# Editing a nanobody against a MerR family regulator

The target was a MerR family transcriptional regulator from Rhodococcus.

Target sequence: MATQLEQSTGAFASISEVAAITGLTQDTLRWYEREGMIPTIARGSDRRRRYSERDVRLIELLVKLRTTGMPTSDMQRFAVLLAGGAETHGRRLSLLLEHRERIRAQQARLDDALAALDTKVDHYRALIAGTDDNRT

Starting nanobody, numbered sequentially along the chain: QVQLQESGGGLVQAGGSLRLSCAASGSISNINVMGWYRQAPGKLRELVAAILVNGFADYADSVKGRFTISRDNAKNTVYLQMNSLKAEDTAVYYCNAAVTVRGRTDNYWGQGTQVTVSS

Predicted complex (target, then binder):
């Protein structure tokens, strides 16, 4: 049997490395832990936080959920549901589907804004082209 | 590594109240979530209520407004106050503690306590 690759990978990240990966501040990462949005992070013998690959993937998801407008209480609810195992899969799905509709509404608003902006860009391009023609 | 002991189950008439307690012992320093699940005969076990260490609580829709979960972190004990009980609440209630170490979450369960709601 192969050597225990999971154990030997040393795939733990420091808080500064996770901050760099996720774009969060170190204080925000500590706040996520205090508020229960992520589980308590293991510490090494030097008392520094050691984020597993699973921890980092969860934090990456949470950043995307938060920056797209998931309320803090829903992030805490998601953490409760994640801790519960298979019995909570249906409720996790419902929570994520609710947020997916939030994201789709944001996409629609951005599409509308982009269309309005493009119309304005075309307007000024036409004015500039006409101005350049008239100047000579 | 974590041992859970439930108490407070029993027989109660519809509309009545019960309070369940669950105390955790053993290697308890990393219990992030405690909660209650229930299983009625012929049904899947379901989450009833759970509470984070900071006091945030979540409930199944079927019990919202009737049940209240609370947690005493100094005693590592979780409580479920069950009011306005209905026949549909009849089940074995299990205490659960979720412990996360190195990004892995392990669930610990009590032996269960019977709650029976009679008409």
């Amino acid at each position: 049997m192969a050597t225990q690759l999971e154990q030997s990978t040393g795939a733990f990240a420091s808080i500064s490395e996770v901050a760099a990966i996720t774009g969060l501040t170190q204080d925000t990462l500590r706040w996520y832990e205090r508020e229960g949005m992520i589980p308590t992070i293991a510490r090494g013998s030097d008392r520094r936080r050691r984020y597993s690959e699973r921890d980092v993937r969860l934090i990456e998801l949470l950043v995307k959920l938060r920056t797209t407008g998931m309320p803090t209480s829903d992030m805490q609810r998601f953490a409760v549901l994640l801790a519960g195992g298979a019995e909570t899969h249906g409720r996790r799905l419902s929570l994520l589907l609710e947020h997916r509709e939030r994201i789709r509404a944001q996409q629609a608003r951005l599409d509308d804004a982009l269309a309005a902006l493009d119309t304005k860009v075309d307007h000024y391009r036409a004015l500039i082209a006409g101005t350049d023609d008239n100047r000579t | 590594q974590v041992q859970l002991q439930e108490s407070g189950g029993g027989l109660v008439q519809a509309g009545g109240s019960l309070r369940l307690s669950c105390a955790a012992s053993g290697s308890i320093s990393n219990i992030n979530v405690m909660g209650w699940y229930r299983q009625a005969p012929g049904k899947l076990r379901e989450l009833v209520a759970a509470i984070l260490v900071n006091g945030f609580a979540d409930y199944a829709d079927s019990v919202k407004g009737r049940f209240t979960i609370s947690r005493d972190n100094a005693k590592n004990t979780v409580y479920l106050q069950m009011n306005s009980l209905k026949a549909e609440d009849t089940a074995v209630y299990y205490c659960n503690a979720a412990v996360t170490v190195r990004g892995r979450t392990d669930n610990y369960w009590g032996q269960g306590t019977q709650v029976t709601v009679s008409s």

The structures and binding effects described here came from a prediction model, so they are plausible guesses and not measurements.

## 1. D58L

The first edit, D58L in CDR2, was strongly disfavored by the calculation. In the parent (the best design so far), D58 lay against target R77 and formed salt bridges with both R77 and R91. With leucine, the model could not place the nanobody confidently, probably because a neutral side chain left those arginines without a partner.

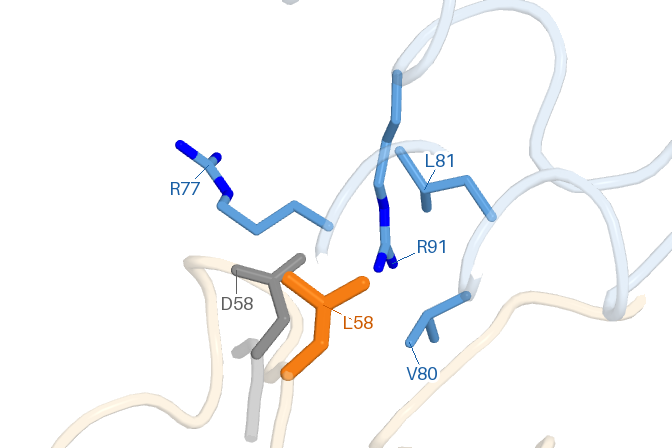
D58L near target R77 and R91, with the old side chain in gray, the new one in orange and target residues in blue. Here and below, any dashes link polar atoms that lie close in one sampled model; only those that persist from model to model count as bonds in the text.

## 2. D58E

D58E was predicted to be harmful. Glutamate kept both salt bridges and added packing against target V80 and R91, but the nanobody's framework residue Y37 lost its hydrogen bond to the backbone of target G84. The charge seemed to suit the site, while the extra methylene may have nudged the fit.

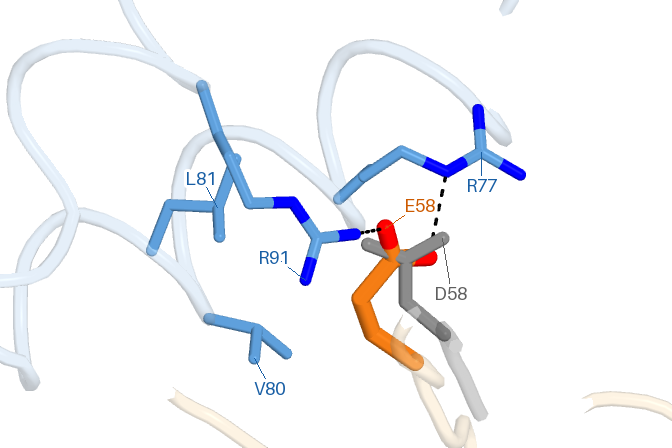
D58E beside target R77, V80, L81 and R91.

## 3. G103A

The calculation disfavored G103A in CDR3. Glycine only grazed target S52, R54 and D55, and alanine stayed marginally in touch with S52 and D55. The bond from binder Y37 to target G84 disappeared again. Such faint local contacts explained little, though the loop may have relied on glycine's backbone freedom.

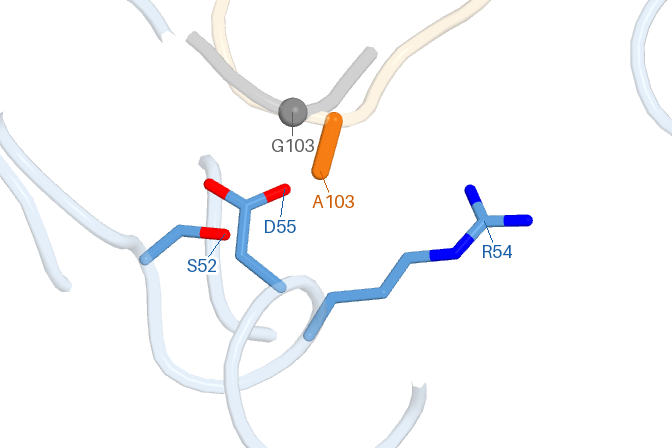
G103A with target S52, R54 and D55.

## 4. N54Y

In CDR2, N54Y was predicted to be very harmful. The asparagine had hydrogen-bonded to the backbone of target E35, and the mutant had no reliable binding pose. A bulky ring probably could not reproduce the close approach of a small amide.

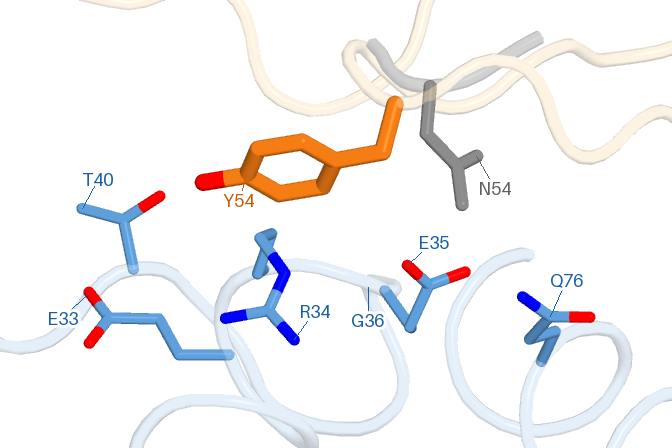
N54Y near target R34, E35, G36 and Q76.

## 5. F56H and T100S

Combining F56H in CDR2 with T100S in CDR3 was heavily disfavored by the calculation. Binder F56 had rested on target S73, Q76, R77 and V80, along one face of a helix, while T100 touched target P39. No convincing complex emerged for the mutant. Both edits reduced nonpolar surface, and this mutant alone could not separate their effects.

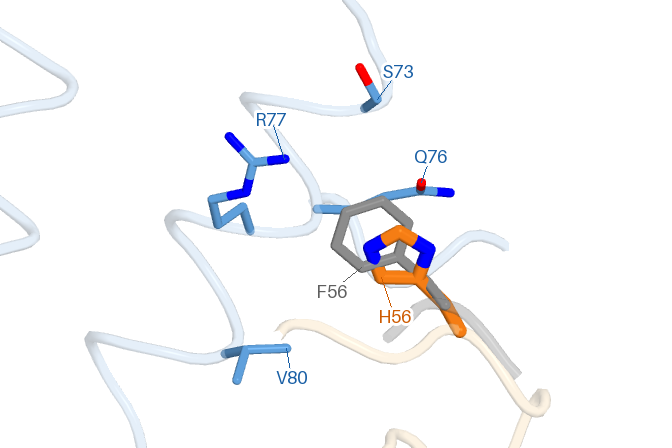
F56H against target S73, Q76, R77 and V80.

## 6. N30G and R104E

Together, N30G in CDR1 and R104E in CDR3 were predicted to be helpful. Position 30 had no lasting contact with the target before or after. Binder R104 had skimmed target R54, a like charge, whereas E104 packed against it and formed a salt bridge.

Turning repulsion into attraction was a plausible explanation, although neither edit was tested alone. The gain came despite the loss of the bond from binder Y37 to target G84, so losing that bond did not by itself decide an outcome. Both edits were carried forward.

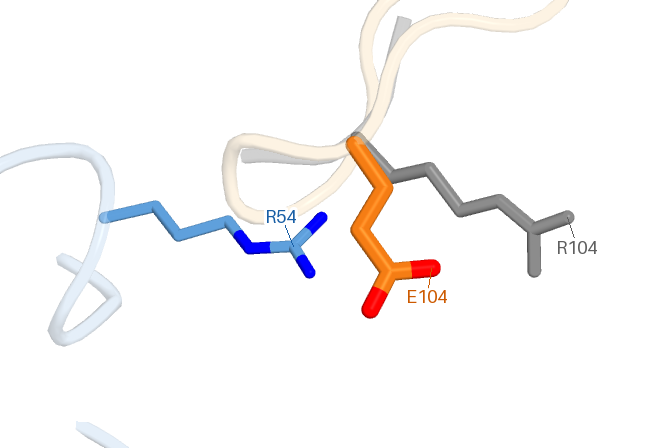
R104E next to target R54.

## 7. F56T

On the new parent, F56T was strongly disfavored by the calculation. The phenyl ring had covered target S73, Q76 and R77, and with threonine the nanobody's placement became uncertain. A short, partly polar side chain was probably unable to span that stretch of helix.

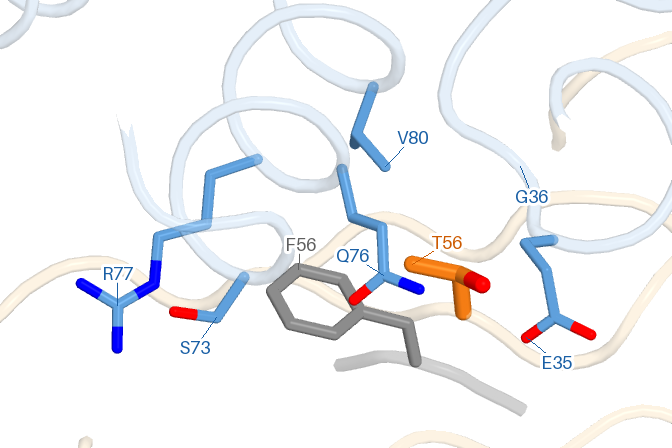
F56T with target S73, Q76, R77 and V80.

## 8. F56H

F56H alone was predicted to be very harmful. The parent's packing against target S73, Q76 and R77 gave way to a complex the model could not settle. Histidine is aromatic but smaller and more polar than phenylalanine, so a ring as such was apparently not enough. This edit could have accounted for mutant 5, leaving the effect of T100S unknown.

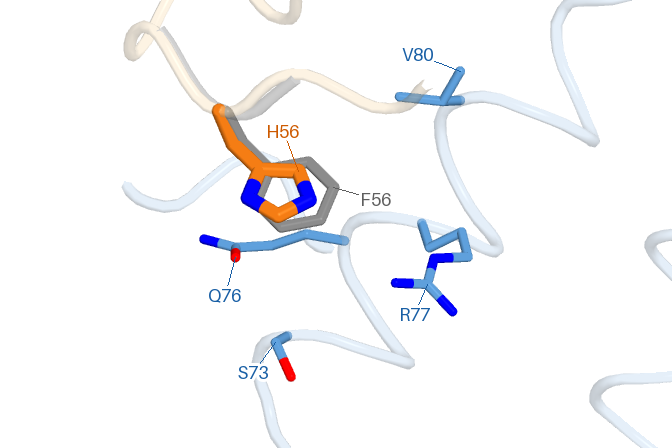
F56H beside target S73, Q76, R77 and V80.

## 9. N54K

The calculation sharply disfavored N54K. Lysine lay against target R34 and E35, but it lost asparagine's hydrogen bond to the E35 backbone and made no salt bridge in return. The site seemed to need a precisely placed hydrogen bond more than a positive charge near an acid.

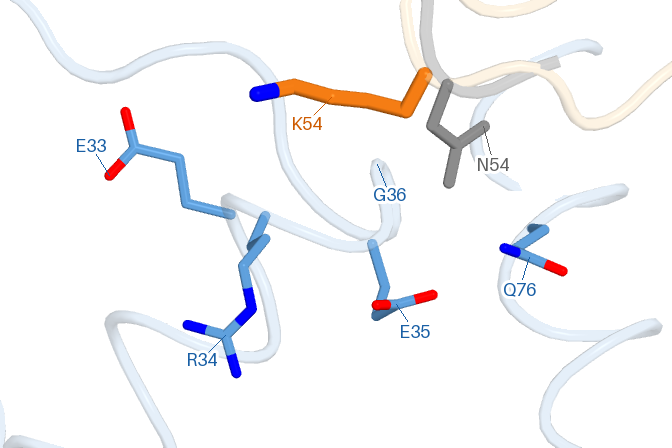
N54K among target E33, R34, E35 and G36.

## 10. R102S

R102S, in CDR3, was predicted to be harmful. Binder R102 had made a backbone hydrogen bond with target S52, while serine only brushed target T40, A42, S52, R54 and D55. Binder N54 gained packing against target E35, evidently without making up the difference. The arginine may have helped hold the loop where the backbone bond could form.

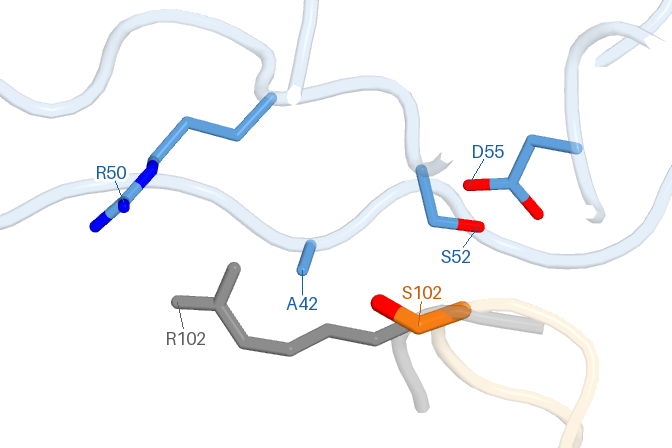
R102S near target A42, R50, S52 and D55.

## 11. A50G

A50G, in CDR2, was favored by the calculation. Alanine and glycine both made only glancing contact with target V80, but in the mutant binder V33 also packed against that valine. Removing a methyl group may have let the neighboring surfaces settle closer. This mutant became the parent.

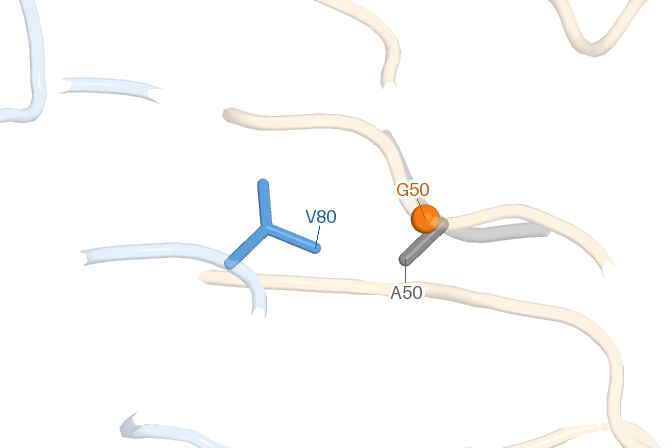
A50G next to target V80.

## 12. G50A and N54S

Pairing the reversal G50A with N54S was predicted to be very harmful. Alanine still hardly reached target V80, and binder V33 lost its packing there. Serine touched target E35 but lacked asparagine's hydrogen bond to its backbone. The bond between binder R102 and target S52 also vanished.

Undoing the previous gain probably explained part of the drop. Its size suggested that serine added a cost, perhaps by being too short to make the hydrogen bond.

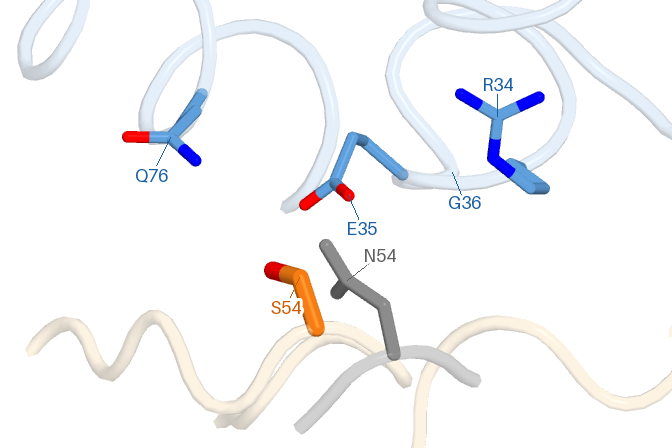
N54S with target R34, E35, G36 and Q76.

## 13. L52H and F56Y

Two CDR2 edits, L52H and F56Y, were together strongly disfavored by the calculation. L52 had sat against target G36, Q76 and V80, and F56 against target S73, Q76 and R77. The mutant found no dependable pose. Both edits put polar groups into a hydrophobic patch of the binder, where burying them may have been costly, but neither could be singled out.

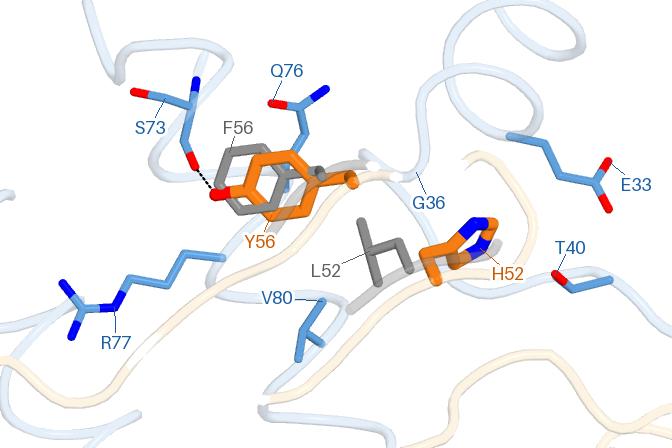
L52H and F56Y near target G36, S73, Q76, R77 and V80.

## 14. T105S

T105S in CDR3 was predicted to be helpful. Threonine had only grazed target A83, whereas serine packed against target P39. In CDR1, binder N32 gained hydrogen bonds to the backbones of target G36 and I38, along with packing on G36. In exchange, binder L52, A98 and T100 lost their packing against target G36, A83 and P39, respectively.

Dropping one methyl group seemed to let the loops rearrange, and the new backbone bonds may have outweighed the lost packing. The edit was kept.

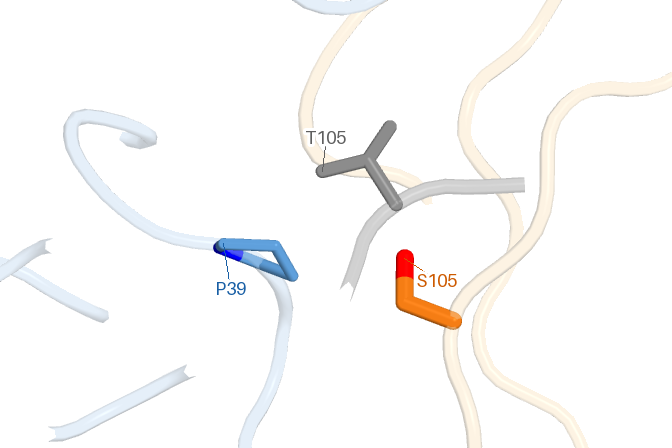
T105S beside target P39, with the old binder laid onto the new pose.

## 15. G50L

The calculation heavily disfavored G50L. Glycine had scarcely met target V80, while leucine packed against both V80 and L81, but the nanobody now sat in a different pose. The parent's arrangement probably had no room for it, in line with the earlier preference for glycine over alanine.

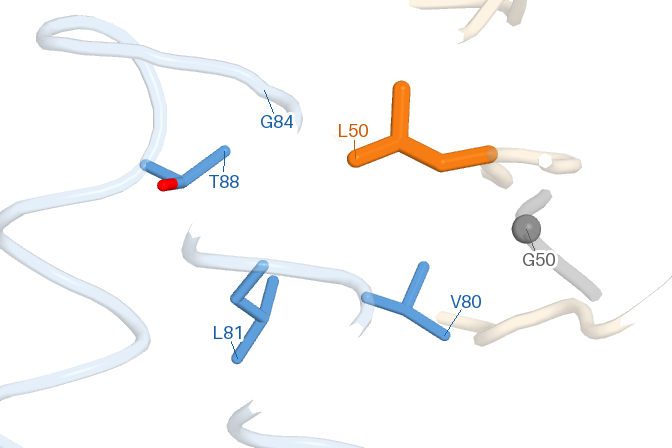
G50L with target V80, L81, G84 and T88.

## 16. D58E and D106E

D58E combined with the CDR3 edit D106E was predicted to be harmless, with no clear gain. E58 kept the salt bridges to target R77 and R91 and added contact with V80. D106 had lacked a steady partner, but the longer E106 formed a salt bridge with target R54. Binder E104 regained its own bridge to that arginine, and T100 picked up packing against target A42.

Since D58E alone had been disfavored in an earlier parent, the two edits may have offset each other. Neither was carried forward.

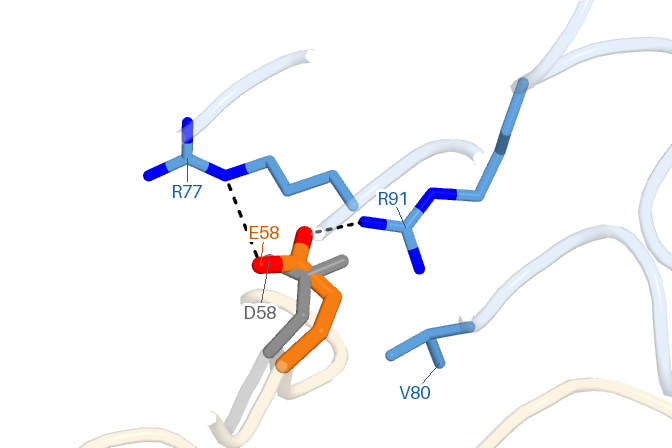
D58E near target R77, V80 and R91.

## 17. S29N

S29N, in CDR1, was neither favored nor disfavored by the calculation. Serine and asparagine both just skimmed target T40, as might be expected at the rim of an interface. Binder W109 gained packing against target G84 without evident benefit, and the parent was retained.

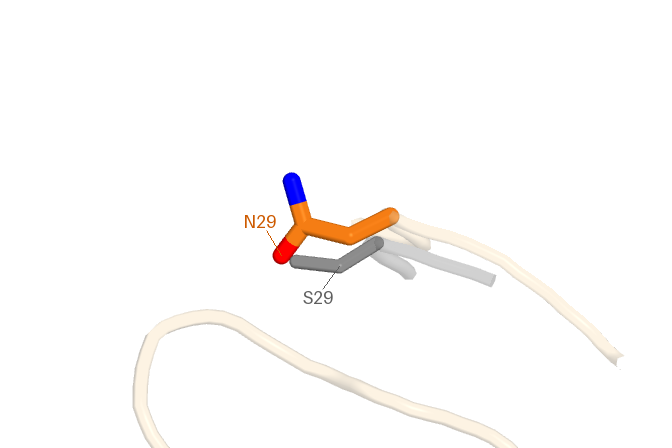
S29N, with no target residue close enough to be drawn.

## The final design

Mutant 14 was the best overall, carrying N30G, A50G, R104E and T105S. The calculation strongly favored it over the starting nanobody, and its interface was predicted with confidence.

Final sequence: QVQLQESGGGLVQAGGSLRLSCAASGSISGINVMGWYRQAPGKLRELVAGILVNGFADYADSVKGRFTISRDNAKNTVYLQMNSLKAEDTAVYYCNAAVTVRGESDNYWGQGTQVTVSS

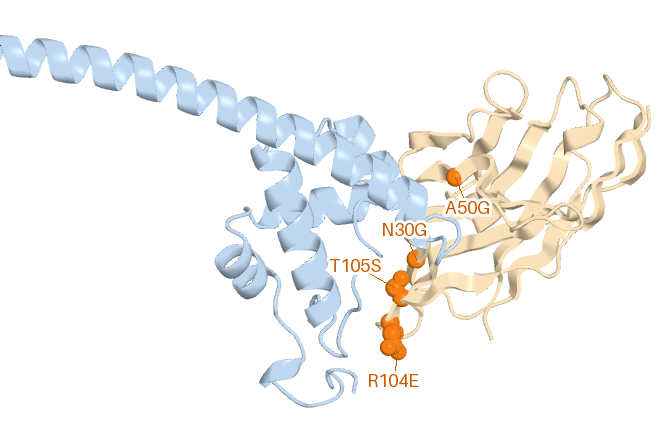
The final complex, with the target in pale blue, the binder in pale orange and side chains that differ from the start as orange spheres.

## What this target wants from a binder

The predictions were most demanding in CDR2. They favored phenylalanine at binder position 56 against the target helix from S73 to V80, with L52 packing alongside. They favored asparagine at 54 to hydrogen-bond with target E35, and an acid at 58, preferably aspartate, to pair with target R77 and R91. At 50, facing target V80, glycine did best.

Around this core, the final model made extensive use of the target's backbone: binder N32 bonded to G36 and I38, T100 to T40, N96 and N107 to A83, and Y37 to G84. Binder V33 packed against target V80 and A83, and binder R45 formed a salt bridge with target E87. None of these binder positions was tested alone.

In CDR3, the predictions favored keeping R102 and G103 and placing serine at 105. An acid near target R54 also looked useful, though that evidence came from paired edits and the E104 salt bridge did not persist in the final model.

The predictions argued against adding bulk at 50, replacing the amide at 54, putting a smaller or more polar residue at 56, and removing the charge at 58. Extra contact alone was a poor guide, and both favored single edits simply removed a methyl group, apparently letting other residues fit better.